# Designing a minibinder for a clostridial MarR regulator

The target is a MarR family winged helix-turn-helix transcriptional regulator from Clostridium sp.

Target sequence: MDNTLIDISENLFSLIIRIHRTTFSQDELVKCMPLPPSHVKVIFYLVHHGQEATVSKIAESLRISKPNMTPIIDNLISEGLVERLQDPKDRRKILIKLTT

Starting binder: SRAYVLAKLGKKALEETGSSDAISLYALTAVAVDKKSAEEIRKALEKYDDPDVKELVKAIEEVIKNPDAQKFWAENIDKNFERFMKAIENQ

Predicted starting complex, target first:
């Protein structure tokens, strides 16, 4: 691995962190997003878990009731952030996938 | 892709709030998407007089100038997003 690329990357990362800490300390990223916190949490879950998951798995992991998941997913779809797909291996399962 | 979705969210957050968190999220993710997205955030940040933002713009320019650096950043976006989230949880 090229040390020059590591240096460039670490410099960018350190400045990104510095912007957060020096300009607006104490801000929680979730609170500053233009979406309700539950909606942001669904996006972050998908980011960490392979960019797709079943509604049931998301609901279980985030401790959100399944009835409350429906309007969250519908809103994220309307914002162009996720898609609803039927699992080709098990059509009883609905997958929620980050938009490509 | 996760970088694309997060960059879209960051861009919207920057447009609506102008907060340091929006700048940080947008810069972290847009640079990972492609050169065009990296140029977009670089241009969006030029209006700020803040010296830390000016240094961030310079760092973004260094990545844009070097396609291997942009590719390296993109390949490590999952790791770097996790590092970012951990850092902001610890203040």
């Amino acid at each position: 691995m090229d040390n020059t690329l590591i240096d460039i990357s670490e410099n960018l990362f350190s400045l990104i962190i510095r912007i957060h800490r020096t300009t607006f300390s104490q801000d929680e990223l979730v609170k500053c997003m233009p979406l309700p916190p539950s909606h942001v949490k669904v996006i972050f879950y998908l980011v960490h878990h392979g960019q797709e998951a079943t509604v049931s798995k998301i609901a279980e992991s985030l401790r959100i009731s399944k009835p409350n998941m429906t309007p969250i997913i519908d809103n994220l779809i309307s914002e162009g952030l996720v898609e609803r797909l039927q699992d080709p291996k098990d059509r009883r399962k609905i997958l929620i996938k980050l938009t490509t | 892709s996760r970088a694309y979705v997060l960059a879209k969210l960051g861009k919207k957050a920057l447009e609506e709030t102008g907060s340091s968190d929006a700048i940080s999220l947008y810069a972290l993710t847009a640079v990972a998407v492609d050169k065009k997205s990296a140029e977009e955030i670089r241009k969006a940040l030029e209006k700020y007089d803040d010296p830390d933002v000016k240094e961030l713009v310079k760092a973004i320019e260094e990545v844009i100038k070097n396609p291997d650096a942009q590719k390296f950043w993109a390949e490590n976006i999952d790791k770097n997003f996790e590092r970012f989230m951990k850092a902001i949880e610890n203040q």

Every structure and effect on binding described here is a computer model's informed guess, and none has been measured.

## Helix 4 and the polar rim

Q: What happens when the binder's Val63 changes to Ile and Asn80 to His?

A: The mutant ties with the starting design in silico. The longer Ile63 rests against the target's Ile8 and Leu12, which valine only grazed, while His80 loosens the contact with target Phe13. Neither substitution is kept.

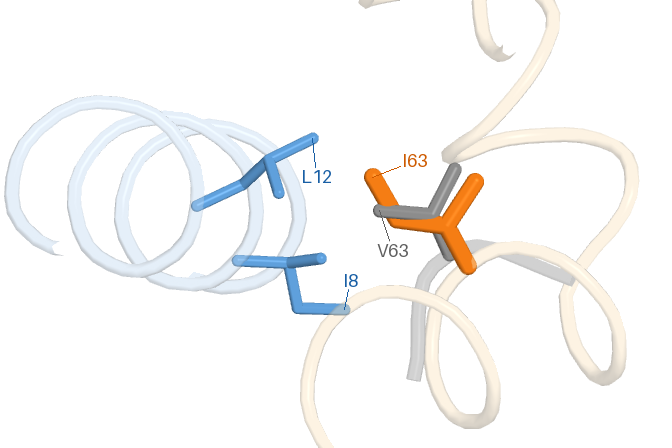
Val63 to Ile beside target Ile8 and Leu12, with the old side chain gray, the new one orange and target residues blue. These views use one predicted model apiece and draw its polar contacts as dashes; the discussion ignores those that don't recur across predictions.

Q: How does the binder fare with Glu16 to Arg and Glu82 to Asp?

A: Predicted binding is essentially unchanged. Arg16 reaches farther than glutamate, lying against the target's Pro34 and hydrogen bonding to its Met33 backbone. Position 82 skims target His48 either way. The extra contacts bring no evident benefit, and the starting design remains the running best.

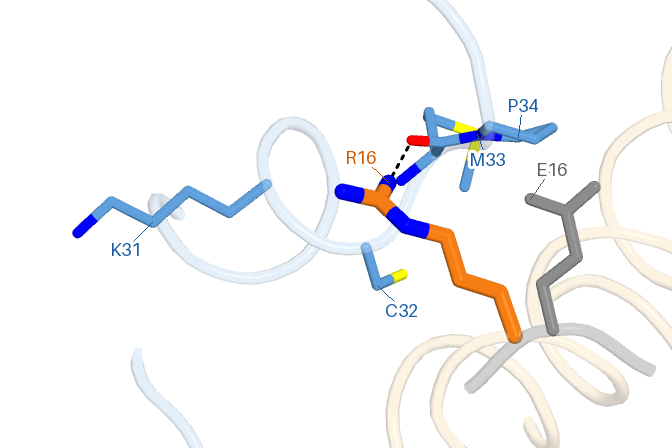
Glu16 to Arg near target Cys32, Met33 and Pro34.

Q: What about Asp52 to Gly with Val53 to Gln, both in the binder's helix 4?

A: This mutant is also level in silico and is set aside. Glycine gives up the packing and salt bridge that Asp52 made with target Arg18, but binder Glu55 now pairs with that arginine, perhaps compensating. Gln53, like valine, only brushes target Ile19.

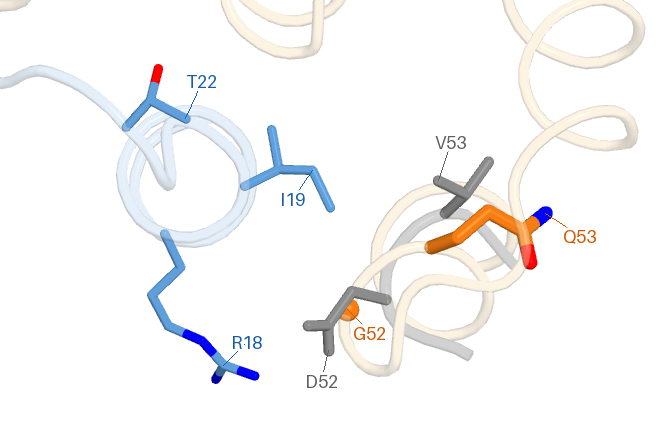
Asp52 to Gly and Val53 to Gln near target Arg18, Ile19 and Thr22.

Q: What follows from changing the binder's Arg2 to Lys and Arg83 to Lys?

A: The prediction hardly moves, so the running best stands. Lys2 still lies against the target's Val47 and Gln51 but loses the hydrogen bond to the Val47 backbone. Lys83 stays on target Phe13 without the salt bridge to Glu10. Both lost bonds appear dispensable.

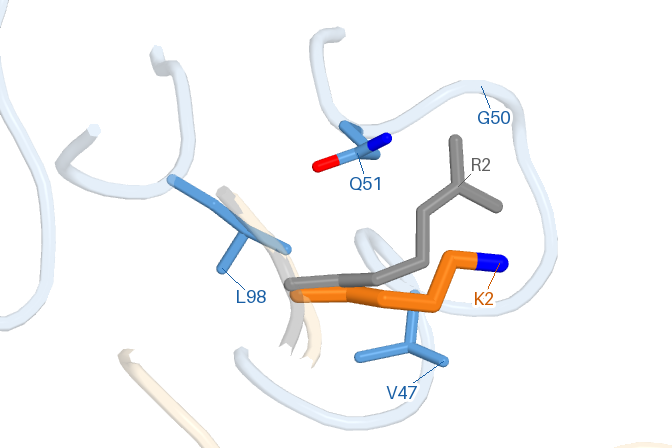
Arg2 to Lys near target Val47, Gln51 and Leu98.

Q: How do Asp52 to Val and Asp68 to Ala affect the binder?

A: They yield a comparable predicted binder and are not kept. Val52 trades the salt bridge with target Arg18 for nonpolar contact with both Arg18 and Ile19. Ala68 touches target Leu5 as aspartate did. Neither position seems to need its charge.

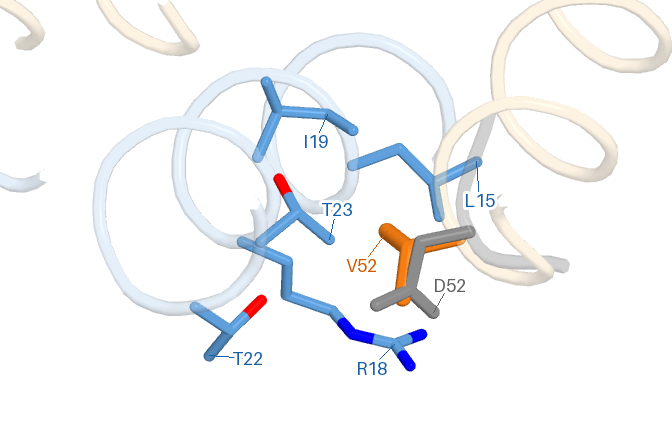
Asp52 to Val near target Leu15, Arg18 and Ile19.

Q: And the binder's Glu82 to Lys with Arg83 to Gly?

A: The result is a draw in silico, leaving the starting design in place. Lys82 loses a faint contact with target His48. Gly83 drops the salt bridge to target Glu10 and most contact with Phe13, suggesting that this design depends little on Arg83.

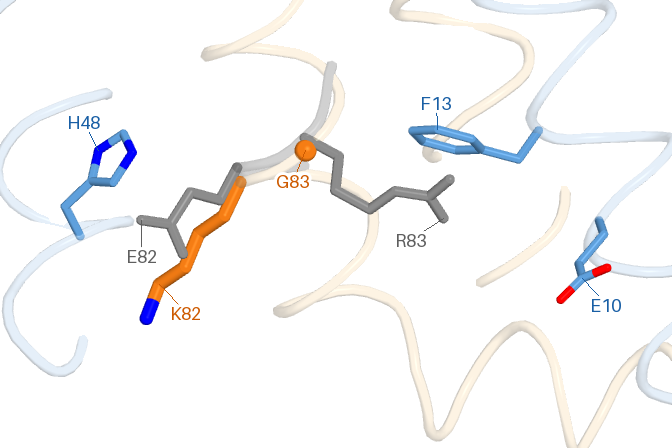
Arg83 to Gly and Glu82 to Lys near target Glu10, Phe13 and His48.

## Helix 2 and the flanking contacts

Q: What comes of Arg2 to Ala and Asp21 to Leu in the binder?

A: The mutant outperforms the running best by a wide margin in silico and replaces it. Asp21 hydrogen bonded to the target's His20 and touched Leu29, whereas Leu21 nestles among its His20, Phe24, Leu29 and Cys32. Binder Ser24 takes up a hydrogen bond to His20. Ala2 keeps contact with target Val47 and the bond from its own backbone to Gln51, but loses the side-chain hydrogen bond.

Replacing a charge with leucine in this largely hydrophobic patch is the likely source of the gain, although the two substitutions are not tested separately.

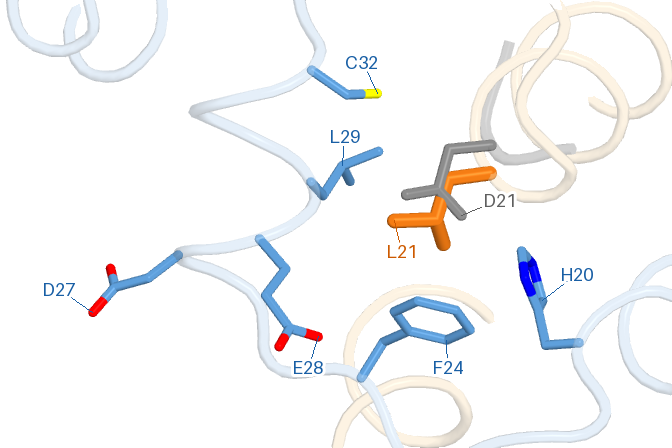
Asp21 to Leu among target His20, Phe24, Leu29 and Cys32.

Q: Next door, what do the binder's Ser20 to Leu and Asp50 to Gly do?

A: They make a poorer predicted binder and are dropped. Leu20 contacts target Ile19 just as serine did, while Gly50 forfeits a salt bridge to target Arg21. Binder Ser24 and Ala27 also lose interactions with target Ile16. The added bulk or the lost charge could be responsible.

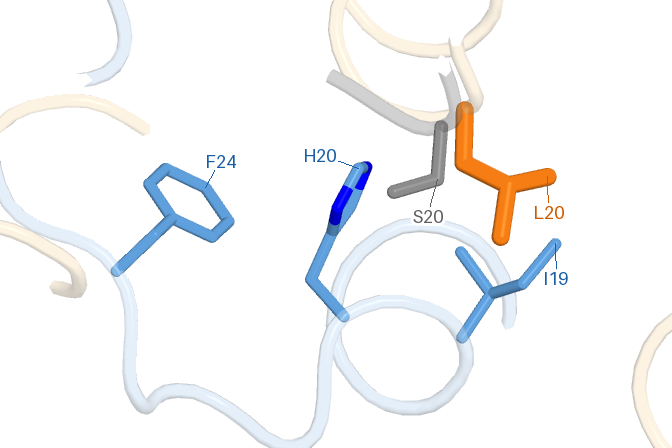
Ser20 to Leu near target Ile19, His20 and Phe24.

Q: How does the binder respond to Asn66 to Met and Arg83 to Ile?

A: It underperforms badly in silico, and both substitutions are discarded. Met66 settles against the target's Thr4 and Ile8, where asparagine made little contact. Meanwhile, binder Leu56, Ala69 and Phe72 lose touch with target Leu15, Ile8 and Ile6, respectively. Ile83 stays on target Phe13 without the Glu10 salt bridge.

Losing that bridge was tolerated earlier, so disturbed packing is a likelier cause, whether from the methionine or from a beta-branched isoleucine within the helix.

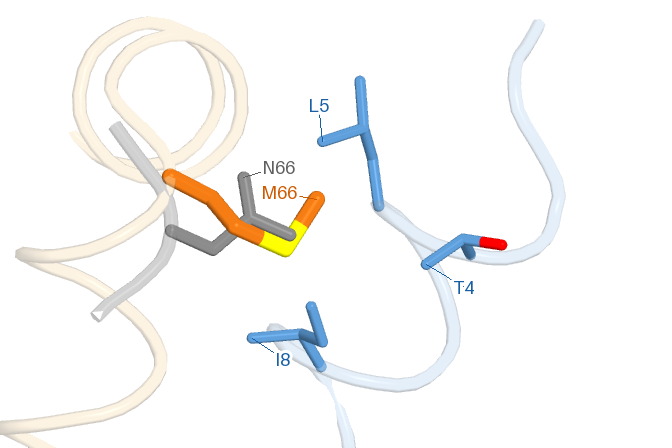
Asn66 to Met near target Thr4, Leu5 and Ile8.

Q: What is the effect of the binder's Ala13 to Ser and Leu28 to Asp?

A: This is a far poorer predicted binder, and it is not kept. Ala13 lay loosely beside the target's Cys32, Met33 and Pro34, and Leu28 rested on its Ile16. The mutant cannot be placed reliably on the target, so its new contacts are unknown. Burying aspartate against isoleucine is plausibly costly, though Ser13 may contribute.

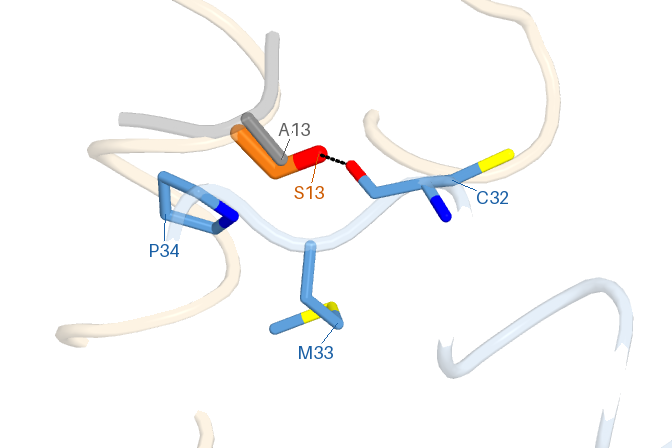
Ala13 to Ser near target Cys32, Met33 and Pro34.

## The faces of helices 1 and 2

Q: What happens with Val5 to Phe and Phe81 to Asn in the binder?

A: Predicted binding falls steeply, and the running best holds. Val5 fitted among the target's Ile43, Leu81, Leu98 and Thr99, but the larger Phe5 only grazes Ile43 and Leu81. Hydrogen bonds from binder Ser1, Ala2 and Lys8 vanish too, as if the ring dislodges helix 1. Asn81 largely abandons the target's Phe44, Val47 and His48. With both hydrophobic patches disrupted, either could explain the drop.

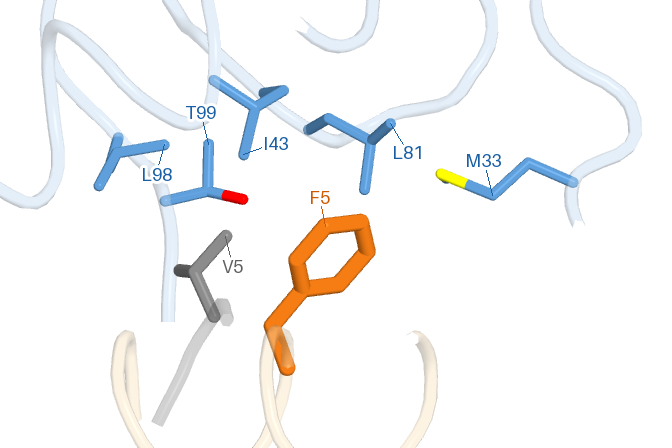
Val5 to Phe near target Ile43, Leu81, Leu98 and Thr99.

Q: What about the binder's Ser20 to Gln with Glu89 to His?

A: The mutant underperforms in silico and is passed over. Gln20 adds contact with target His20 and a hydrogen bond to the Ile19 backbone, but His89 loses glutamate's hydrogen bond to target Gln26. The salt bridge from binder Asp50 to target Arg21 also disappears. Both mutants that enlarge Ser20 lack this bridge, so the size of that side chain may not be the whole explanation.

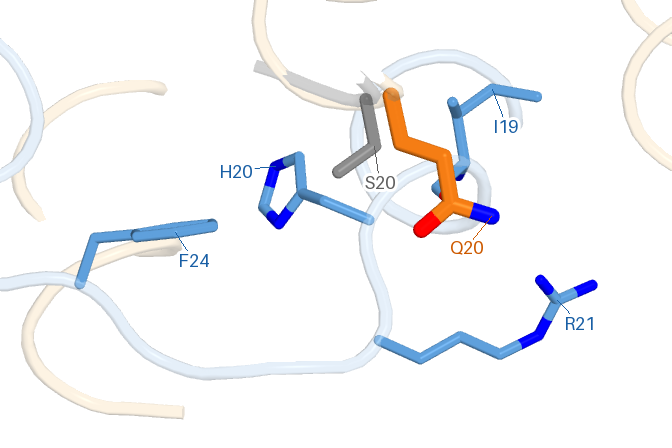
Ser20 to Gln near target Ile19, His20 and Arg21.

Q: How do Ser24 to Thr and Ala69 to Val play out in the binder?

A: They give a much poorer predicted binder and are left behind. Thr24 keeps serine's hydrogen bond to target His20 and loses the one to the Ile16 backbone, while touching Ile16 and Ile19. Val69 adds target Leu5 to alanine's contact with Ile8, and binder Leu56 slips off target Leu15. The contacts do not explain so large a fall, though beta-branched residues may strain these helices.

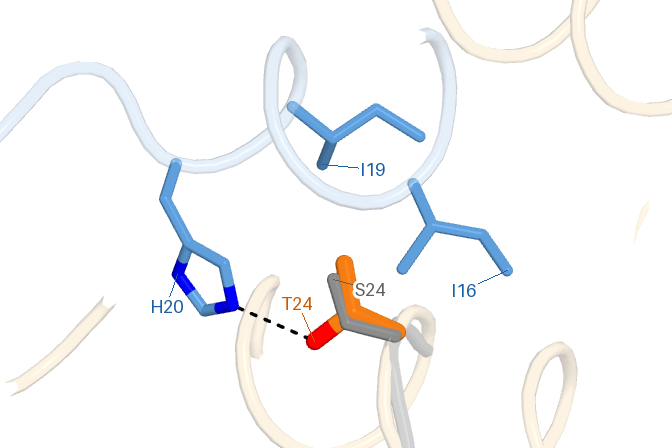
Ser24 to Thr beside target Ile16, Ile19 and His20.

Q: What if the binder's Val5 and Glu82 both change to Ala?

A: The mutant is a poorer predicted binder, so the running best stays. Ala5 only brushes the target's Leu81 and Leu98 and no longer reaches Ile43 or Thr99. Farther away, binder Ser24 and Glu89 lose hydrogen bonds to target His20 and Gln26. Position 82 has no lasting target contact before or after, which points to an underfilled pocket at position 5.

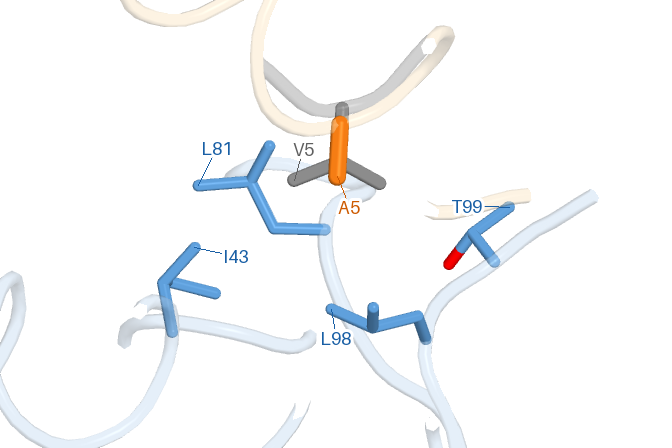
Val5 to Ala near target Ile43, Leu81, Leu98 and Thr99.

## The binder's two ends and outer edge

Q: What do Asn80 to His and Ile88 to Leu do to the binder?

A: This mutant outperforms the running best in silico and takes its place. Ile88 touched target Leu29 and made a backbone hydrogen bond with Phe24. Leu88 gives up that bond but fits against the target's Phe24, Gln26 and Leu29. His80 loosens its contact with target Phe13, which binder Leu28 now reaches. Binder Ser24 swaps its hydrogen bond to target Ile16 for packing.

His80 appeared earlier in a mutant that tied, so leucine's broader fit is the likelier benefit, though it is never tested alone.

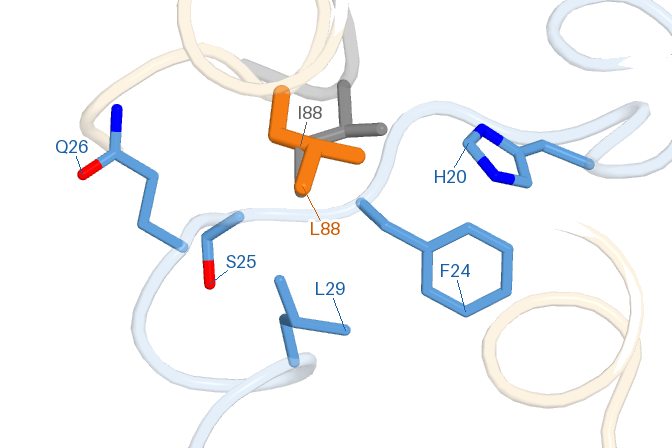
Ile88 to Leu near target Phe24, Gln26 and Leu29.

Q: How does the binder do with Glu16 to Gln and Tyr48 to Phe?

A: It matches the running best in silico, and neither substitution is adopted. Gln16 skims target Pro34 as glutamate did, and position 48 stays clear of the target with either ring. Both seem peripheral to the interface.

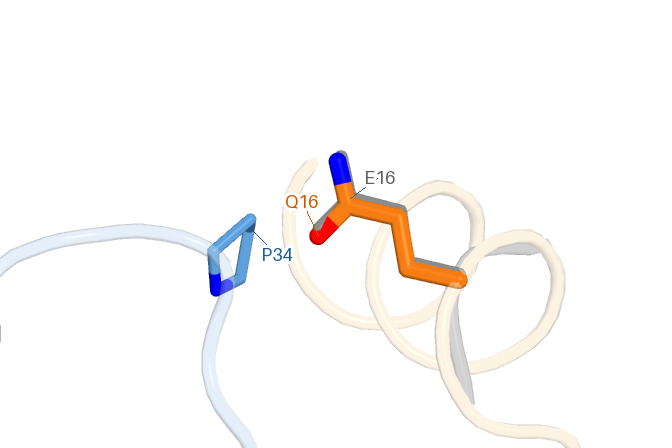
Glu16 to Gln beside target Pro34.

Q: What results from the binder's Ser1 to Val and Ser24 to Gly?

A: The mutant underperforms heavily in silico and is discarded. Val1 leans on target Gln51 and loses the backbone hydrogen bond that Ser1 made with Thr99. Gly24 gives up serine's snug contact with target Ile16, and its flexibility may weaken helix 2. Either substitution could carry the cost.

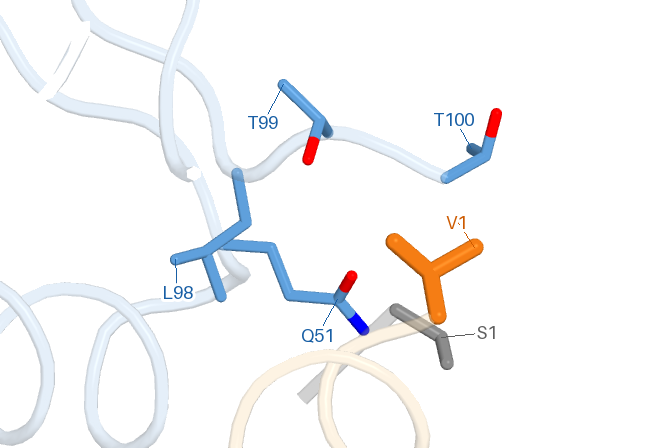
Ser1 to Val near target Gln51, Leu98 and Thr99.

## The whole interface

The best design carries Arg2 to Ala, Asp21 to Leu, Asn80 to His and Ile88 to Leu. It is a far better predicted binder than the starting design, and its interface is modelled with confidence.

Final binder: SAAYVLAKLGKKALEETGSSLAISLYALTAVAVDKKSAEEIRKALEKYDDPDVKELVKAIEEVIKNPDAQKFWAENIDKHFERFMKALENQ

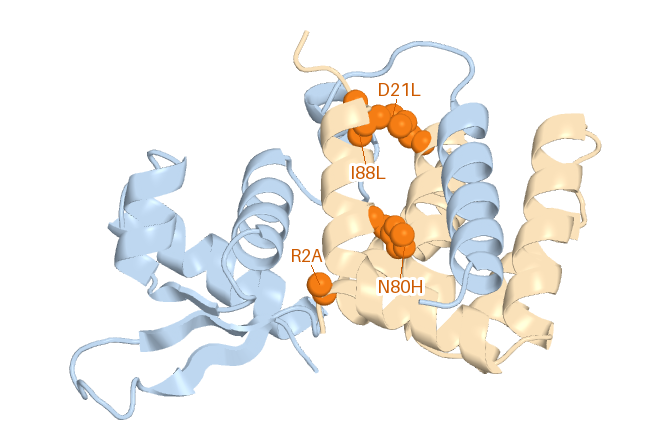
The final complex, with the target pale blue, the binder pale orange and the side chains that differ from the start as orange spheres.

Q: What does this target want from a binder?

A: The predictions favor well-fitted hydrophobic side chains, especially leucines at binder positions 21 and 88, which share the target's Phe24 and Leu29. They also favor a mid-sized valine at position 5 among target Ile43, Leu81 and Leu98, a nonpolar Leu28 on target Ile16, and an aromatic Phe81 against target Phe44 and Val47. Binder Phe72 and Trp73 cover the target's first helix, though neither was varied. Because substitutions came in pairs, each single-position preference is an inference.

Serine looks safest at binder positions 20 and 24, and the backbone bond from Ser1 and the salt bridge from Asp50 may be worth preserving. Positions 16, 52, 68 and 82 appear tolerant. The predictions argue against overfilling or underfilling the Val5 pocket, putting charged or polar groups on the hydrophobic patches, and adding bulk at positions 66 and 69 merely to gain contact.